# Fitting a nanobody to a Rhizobium BON domain-containing protein

The site on this BON domain-containing protein from Rhizobium poses a mixed chemical problem. Its helices display methionine, leucine, isoleucine and alanine close to charged side chains and polar loops. A binder has to cover greasy surface while leaving nearby polar groups either a partner or access to water.

Target sequence: MKFGPDNYNHEERCSQGHSSASTIATIEAALSADPEIDSSAIEIRMLGPVVLLEGFITKAVDRDKAISLAAMIVGWENVHDRMLSRFPTQ

Starting nanobody (VHH): EVQLVESGGGLVQPGGSLRLSCAASDYSISTYNMGWYRQAPGKGREFVAAIRDNGVTVYADSVKGRFTISRDNSKNTVYLQMNSLRAEDTAVYYCAAFHWRRGNLQYWGQGTQVTVSS

All structures and outcomes here come from computation, and no affinity has been measured. Numbering is sequential along each chain, rather than by an antibody scheme.

Initially, binder Asn33, Tyr37, Ala50 and Phe98 surround target Met72. The binder's CDR2 loop lies by target Ala33 and Asp34, while CDR3 reaches from target Val61 to Trp76. Every replacement is in the binder, and each variant is built on and compared with the reference, the best design so far.

## Asn33Lys/Arg101Met

Problem: Is binding predicted to improve with Asn33Lys/Arg101Met?

Solution: No, it is predicted to be far worse, and no reliable pose emerges. Lysine in CDR1 brings a charge to where asparagine touched target Met72. Methionine in CDR3 cannot reproduce arginine's salt bridge to target Asp64. Either could be responsible.

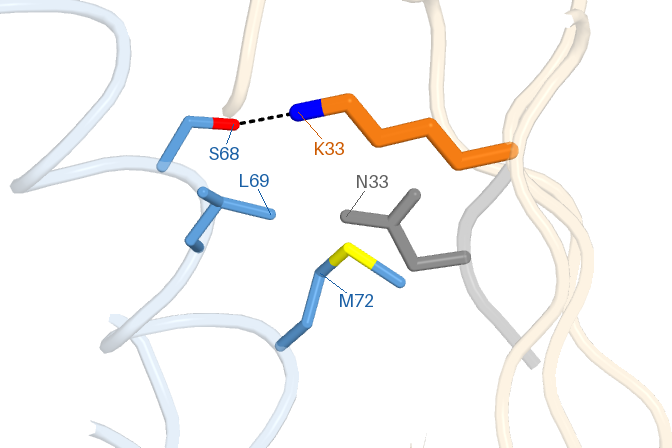
Asn33Lys beside target Ser68, Leu69 and Met72, with the old side chain gray, the new one orange and target residues blue. These views use one predicted model apiece and draw its polar contacts as dashes; the text follows the consensus of the predictions, so the two can differ.

## Phe98Glu

Problem: Would Phe98Glu help or hurt the modelled interaction?

Solution: It hurts badly, leaving no dependable pose. Phe98 in CDR3 rests against target Met72, and a carboxylate there would probably give up water without finding a charged partner.

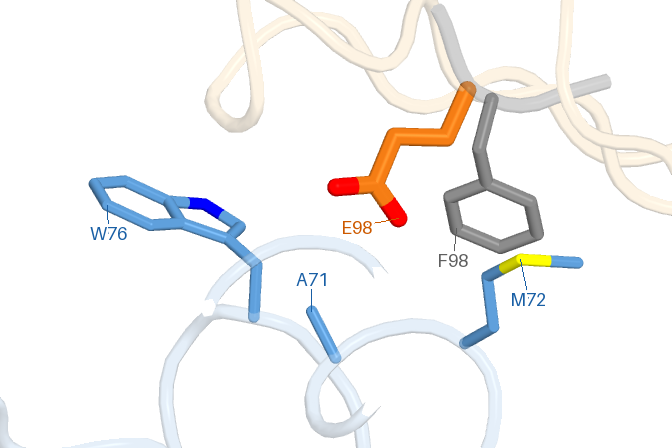
Phe98Glu with target Ala71, Met72 and Trp76.

## Asn104Val

Problem: Were the binder to carry Asn104Val, how would it be expected to fare?

Solution: Likely on par with the reference, which stays. This CDR3 position loses its contact with target Trp76, and in the shifted pose binder Arg101 stops packing against target Asp64. Neither contact seems decisive.

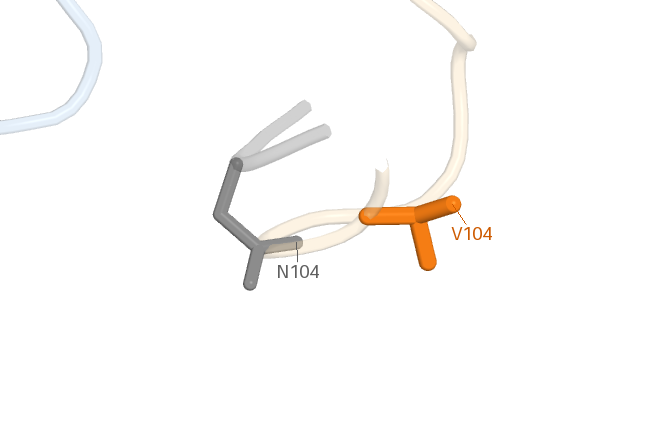
Asn104Val, with the old binder laid onto the new pose and no target residue near enough to draw.

## Phe98Leu/Gly103Leu

Problem: Which is predicted to bind more tightly, the Phe98Leu/Gly103Leu variant or the reference?

Solution: Neither; they look equivalent, so the reference stays. Leu98 keeps the contact with target Met72. Leu103, also in CDR3, trades glycine's backbone hydrogen bond to target Ser68 for packing against Ile67, Ser68 and Trp76. The pose moves and binder Arg52 gains a salt bridge to target Glu36, without net benefit.

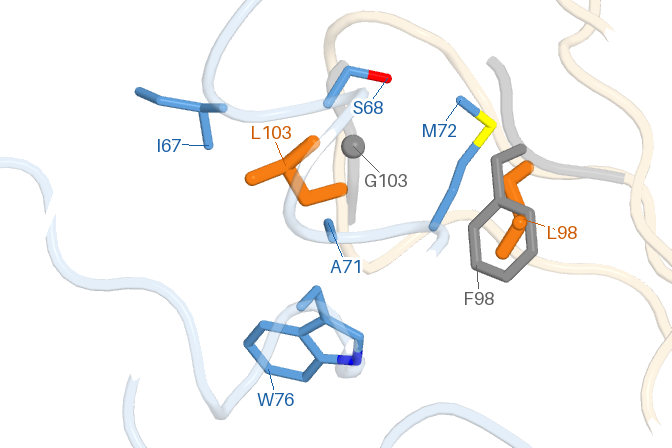
Phe98Leu/Gly103Leu with target Ile67, Ser68, Met72 and Trp76.

## Ala50Arg

Problem: Could you say whether Ala50Arg is predicted to be favourable?

Solution: It is strongly unfavourable, and no convincing pose is found. Ala50 in CDR2 touches target Met72, so arginine probably forces a bulky charged group into nonpolar surroundings.

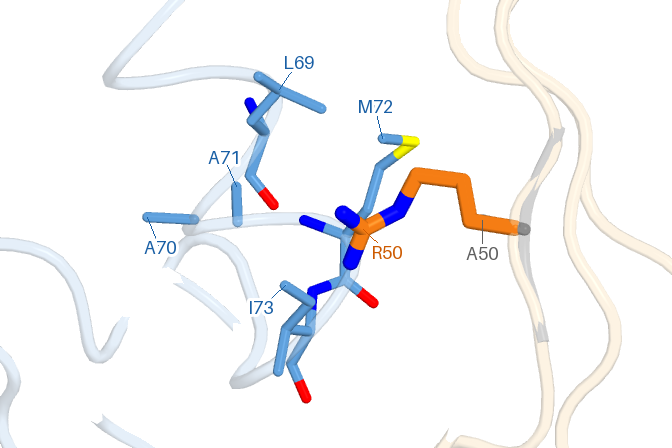
Ala50Arg laid onto the earlier design's pose, with target Leu69, Met72 and Ile73.

## Asn54Gln/Val58Trp

Problem: Is the binder expected to bind better with Asn54Gln/Val58Trp?

Solution: No, worse. In CDR2, Gln54 loses asparagine's hydrogen bond to target Asp34 and finds no lasting substitute. Trp58 reaches beyond target Ala30 to Leu69 and Met72 as the pose shifts. The lost bond or the ring's bulk may outweigh this extra coverage.

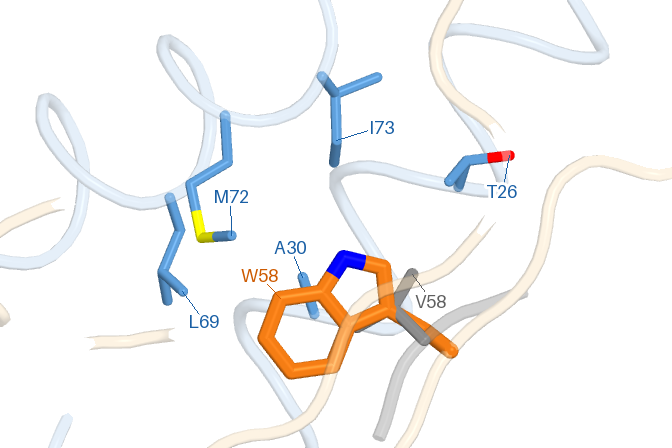
Val58Trp with target Ala30, Leu69 and Met72.

## Phe98Trp/Arg101Met

Problem: Would Phe98Trp/Arg101Met help or hurt predicted binding?

Solution: Hurt. Trp98 adds target Trp76 to its Met72 contact, but the pose shifts and Met101 keeps none of arginine's contacts with target Val61, Asp64 and Ser68. That loss is a plausible cause, though the larger ring could also contribute.

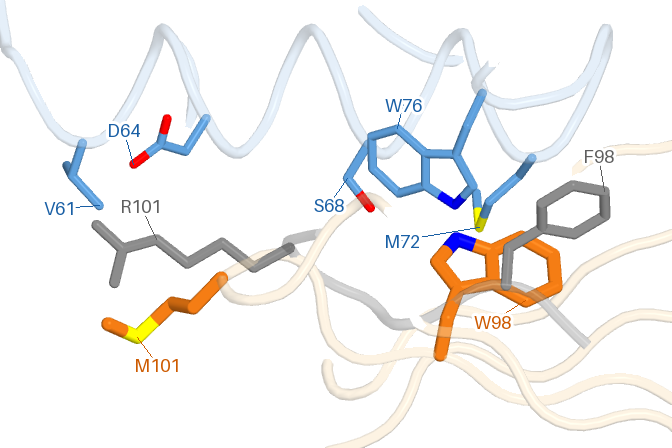
Phe98Trp/Arg101Met with target Val61, Asp64, Ser68, Met72 and Trp76.

## Asn33Val

Problem: How would a binder carrying Asn33Val fare in the prediction?

Solution: Likely worse than the reference. Valine still touches target Met72, but the pose changes, and CDR3 loses both Arg101's salt bridge to target Asp64 and Asn104's contact with target Trp76. Asparagine's shape or polarity may help seat the binder.

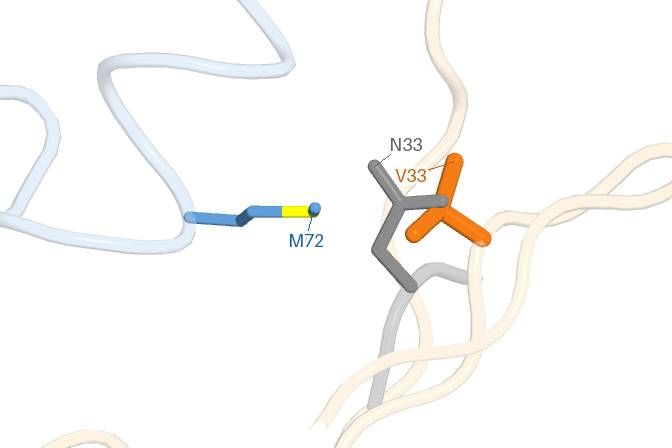
Asn33Val next to target Met72.

## Ala50Met/Phe98Val

Problem: Between the Ala50Met/Phe98Val variant and the reference, which has the tighter predicted binding?

Solution: The variant, which becomes the new reference. Where alanine reached only target Met72, Met50 also covers Leu69 and Ile73. The smaller Val98 retains Met72, and framework Tyr37 now packs against it too in an adjusted pose. A flexible, uncharged chain seems to suit this greasy patch, though the credit belongs to the pair.

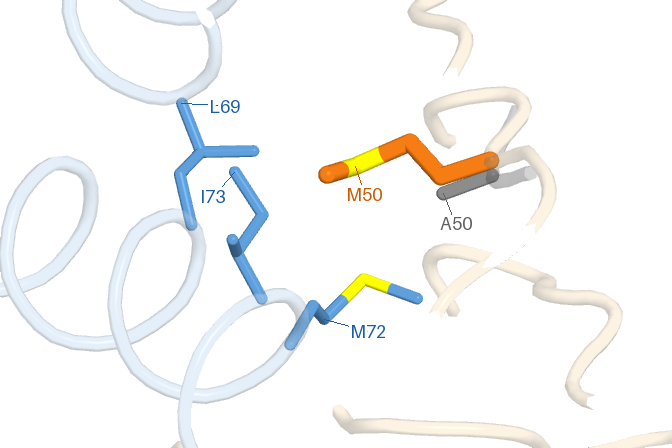
Ala50Met with target Leu69, Met72 and Ile73.

## Asn33Asp/Arg52Leu

Problem: Does Asn33Asp/Arg52Leu look favourable in the model?

Solution: It looks neutral and is not kept. Asp33 gains a salt bridge to target Lys65. Leu52 in CDR2 still packs against target Asp34 and Leu69, giving up arginine's bridge to Asp34 and its uncomfortable closeness to Lys65. Binder Arg101 also loses its bridge to target Asp64, so gains and losses may cancel.

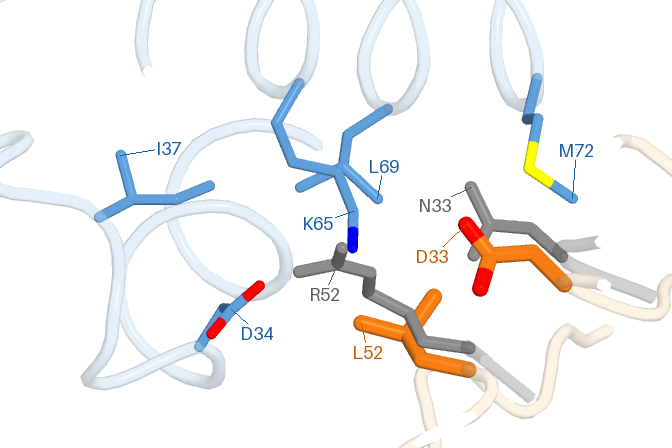
Asn33Asp/Arg52Leu with target Asp34, Lys65, Leu69 and Met72.

## Asn33Val/Asn104Gly

Problem: Does predicted binding improve with Asn33Val/Asn104Gly?

Solution: No, it worsens. Val33 stays against target Met72, Gly104 lets go of target Trp76, and the shifted pose separates binder Arg101 from target Val61 and Asp64. This echoes Asn33Val alone, so the glycine need not be at fault.

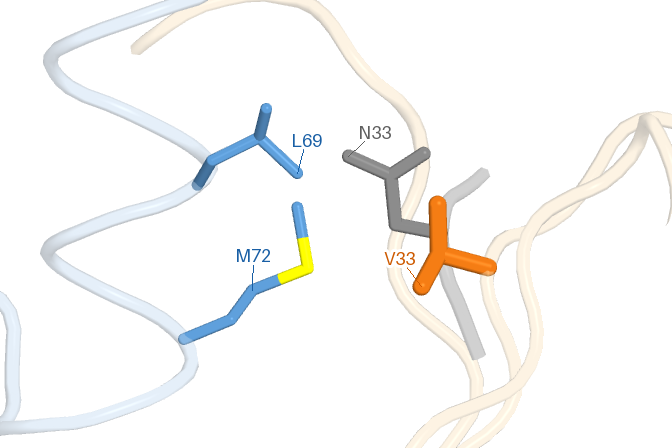
Asn33Val with target Leu69 and Met72.

## Arg52Lys

Problem: Is Arg52Lys expected to help or hurt?

Solution: Neither, really, and the reference stands. Lysine preserves the salt bridge to target Asp34 and the packing against Leu69. It also avoids the close approach to target Lys65, but that relief brings no evident gain.

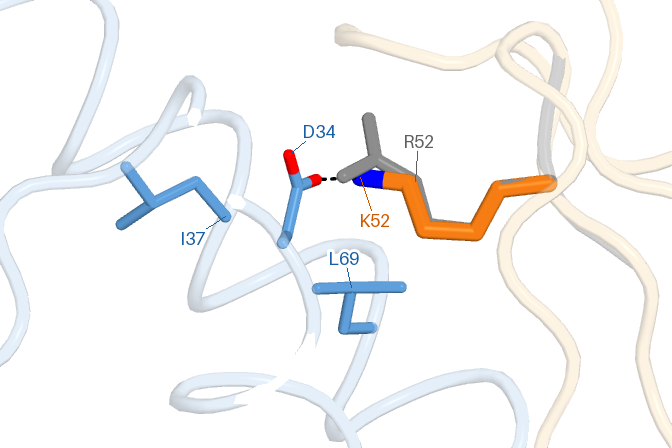
Arg52Lys, with the old binder laid onto the new pose, near target Asp34, Ile37 and Leu69.

## Gly103Tyr

Problem: With Gly103Tyr, how would the binder be predicted to compare?

Solution: Likely level with the reference, which is retained. The ring lies against target Ile67, Ser68, Ala71 and Trp76, but the pose shifts and the backbone hydrogen bonds from binder positions 101 and 103 to Ser68 disappear. New packing may merely pay for lost bonding.

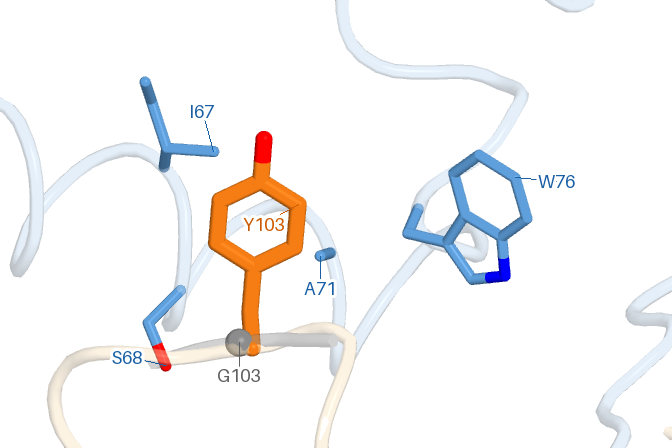
Gly103Tyr, with the old binder laid onto the new pose, near target Ile67, Ser68, Ala71 and Trp76.

## Asn33Met/Gly103Leu

Problem: Which should bind more tightly in the model, the Asn33Met/Gly103Leu variant or the reference?

Solution: The reference. Met33 adds target Ser68 to its Met72 contact, but Leu103 loses the backbone bond to Ser68 and only grazes Trp76. Binder Met50 also slips off target Ile73. Since Gly103Leu was tolerated in another pairing, suspicion leans toward position 33.

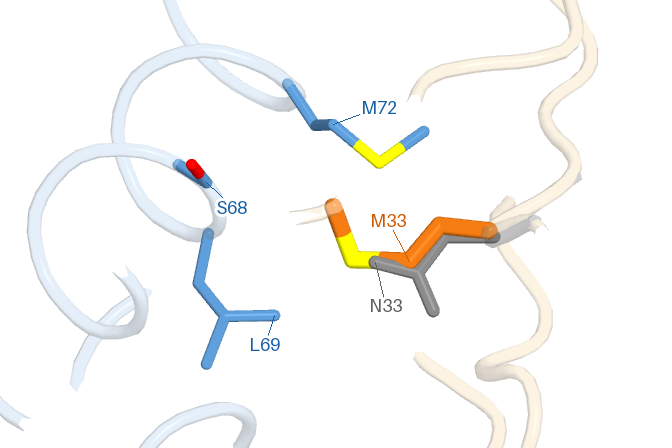
Asn33Met, with the old binder laid onto the new pose, near target Ser68, Leu69 and Met72.

## Asn33Leu/Arg101Ser

Problem: Would you expect Asn33Leu/Arg101Ser to favour binding?

Solution: No, the prediction is unfavourable. Leu33 keeps touching target Met72, while the short Ser101 loses arginine's hold on target Val61, Asp64 and Ser68. As the binder moves, its Tyr37 stops packing against Met72 and its Gly103 loses the bond to Ser68. Either replacement could drive the decline.

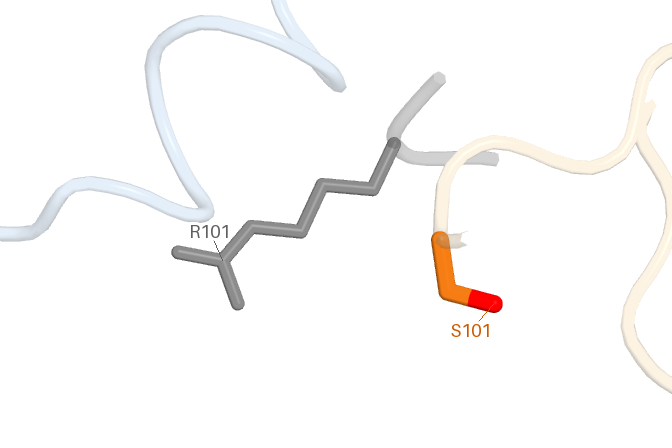
Arg101Ser, with the old binder laid onto the new pose and no target residue within drawing range.

## Arg52Leu/Tyr59Leu

Problem: Is the target predicted to be bound better with Arg52Leu/Tyr59Leu?

Solution: Yes, better, and this variant becomes the reference. Leu52 gives up the salt bridge to target Asp34, packs against Ala33 as well as Asp34 and Leu69, and removes a positive charge near Lys65. Position 59 in CDR2 only brushes target Thr26 before and after. Nonpolar packing at 52 may explain the gain, but the pose shifts and Arg52Leu was neutral alongside Asn33Asp, so Leu59 may matter too.

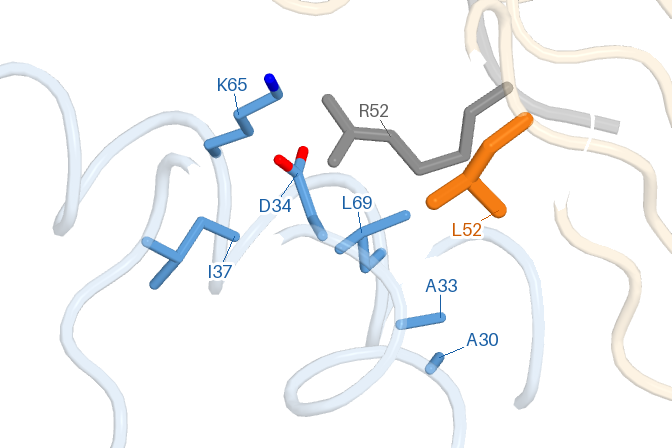
Arg52Leu with target Ala33, Asp34, Lys65 and Leu69.

## Gly35Asp/Asn104Tyr

Problem: Would Gly35Asp/Asn104Tyr help or hurt the computed interaction?

Solution: It hurts severely, with no trustworthy pose. Gly35 in CDR1 lies just within reach of target Met72, so aspartate may bury a charge there. Tyrosine could also crowd target Trp76, which Asn104 touches. The effects cannot be separated.

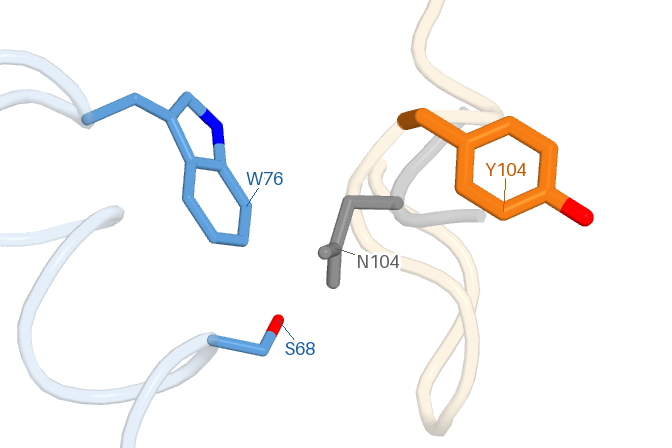
Asn104Tyr laid onto the earlier design's pose, with target Ser68 and Trp76.

## Leu52Lys/Val56Lys

Problem: How would a binder with Leu52Lys/Val56Lys be expected to fare?

Solution: Likely worse than the reference. Lys52 restores a salt bridge to target Asp34, and Lys56 in CDR2 touches target Ala33 as valine did. Some packing even returns elsewhere, so the contacts do not explain the decline. Partly burying neighbouring positive charges may be the cost.

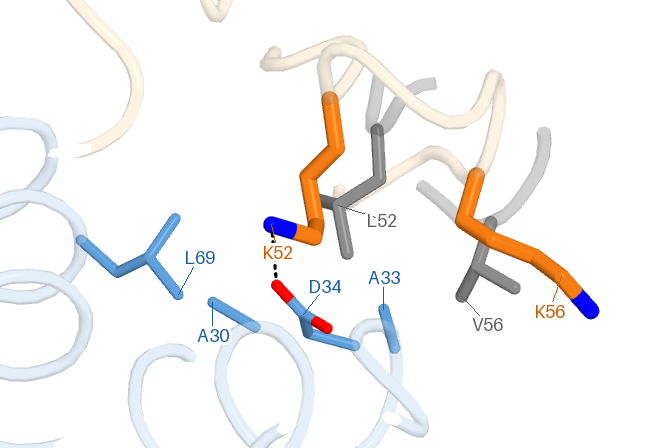
Leu52Lys/Val56Lys with target Ala30, Ala33, Asp34 and Leu69.

## Val56Asn

Problem: Which is predicted to bind more tightly, the Val56Asn variant or the reference?

Solution: The variant, by a wide margin, and it becomes the reference. Asparagine keeps valine's packing against target Ala33 and adds a hydrogen bond to its backbone as the pose adjusts. Ala33 sits where a helix gives way to a loop, so a short amide may satisfy an exposed backbone group that valine cannot.

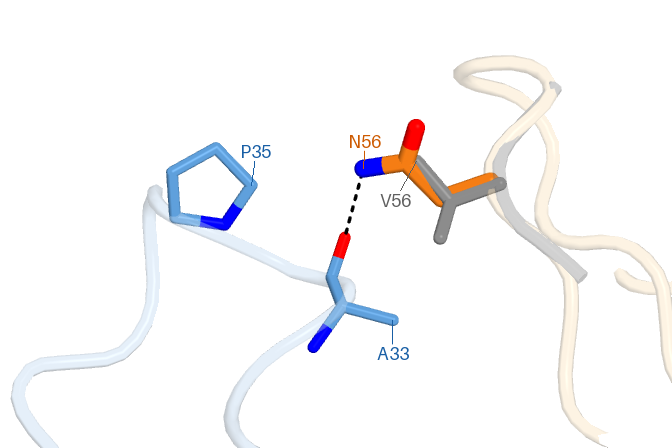
Val56Asn with target Ala33 and Pro35.

## What this target wants from a binder

The best design carries Ala50Met/Arg52Leu/Val56Asn/Tyr59Leu/Phe98Val. It has a confidently modelled interface and is predicted to bind far better than the starting nanobody.

Its sequence: EVQLVESGGGLVQPGGSLRLSCAASDYSISTYNMGWYRQAPGKGREFVAMILDNGNTVLADSVKGRFTISRDNSKNTVYLQMNSLRAEDTAVYYCAAVHWRRGNLQYWGQGTQVTVSS

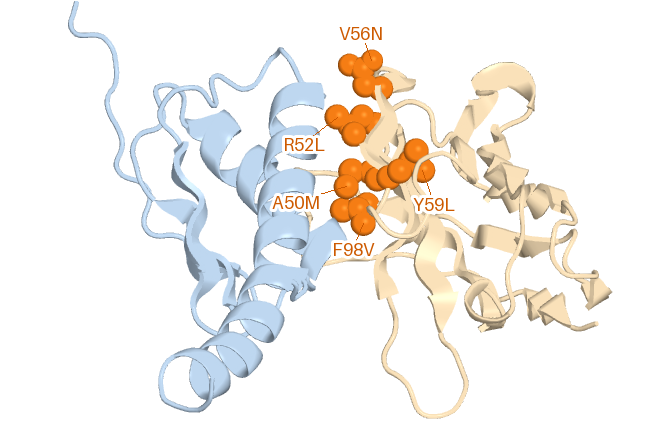
The whole final complex, with the target pale blue, the binder pale orange and side chains that differ from the start as orange spheres.

The predictions favor a nonpolar core around target Leu69, Met72 and Ile73, supplied by binder Met50 and Val98 with framework Phe47 and Tyr37, the latter also bonding to Met72's backbone. At the neighbouring helix end they favor Leu52 for packing and short amides at 54 and 56, both hydrogen-bonded to the backbone of target Ala33. Val56Asn is the clearest gain, since the other retained replacements arrived in pairs.

Around this core, binder Val58 covers target Ala29 and Ala30, binder Asp61 bonds to target Ser22, and binder Trp100 lies across target Val61, Asp64 and Lys65. Keeping binder Arg101 is prudent, although it was never replaced alone and its salt bridge is absent from the final model.

The predictions argue against charged side chains facing target Met72, such as arginine at binder position 50 or glutamate at 98. They also favor keeping asparagine at 33, where every variant with a hydrophobic replacement fares worse. Extra bulk at 103 brings no predicted benefit, and a salt bridge from 52 appears dispensable.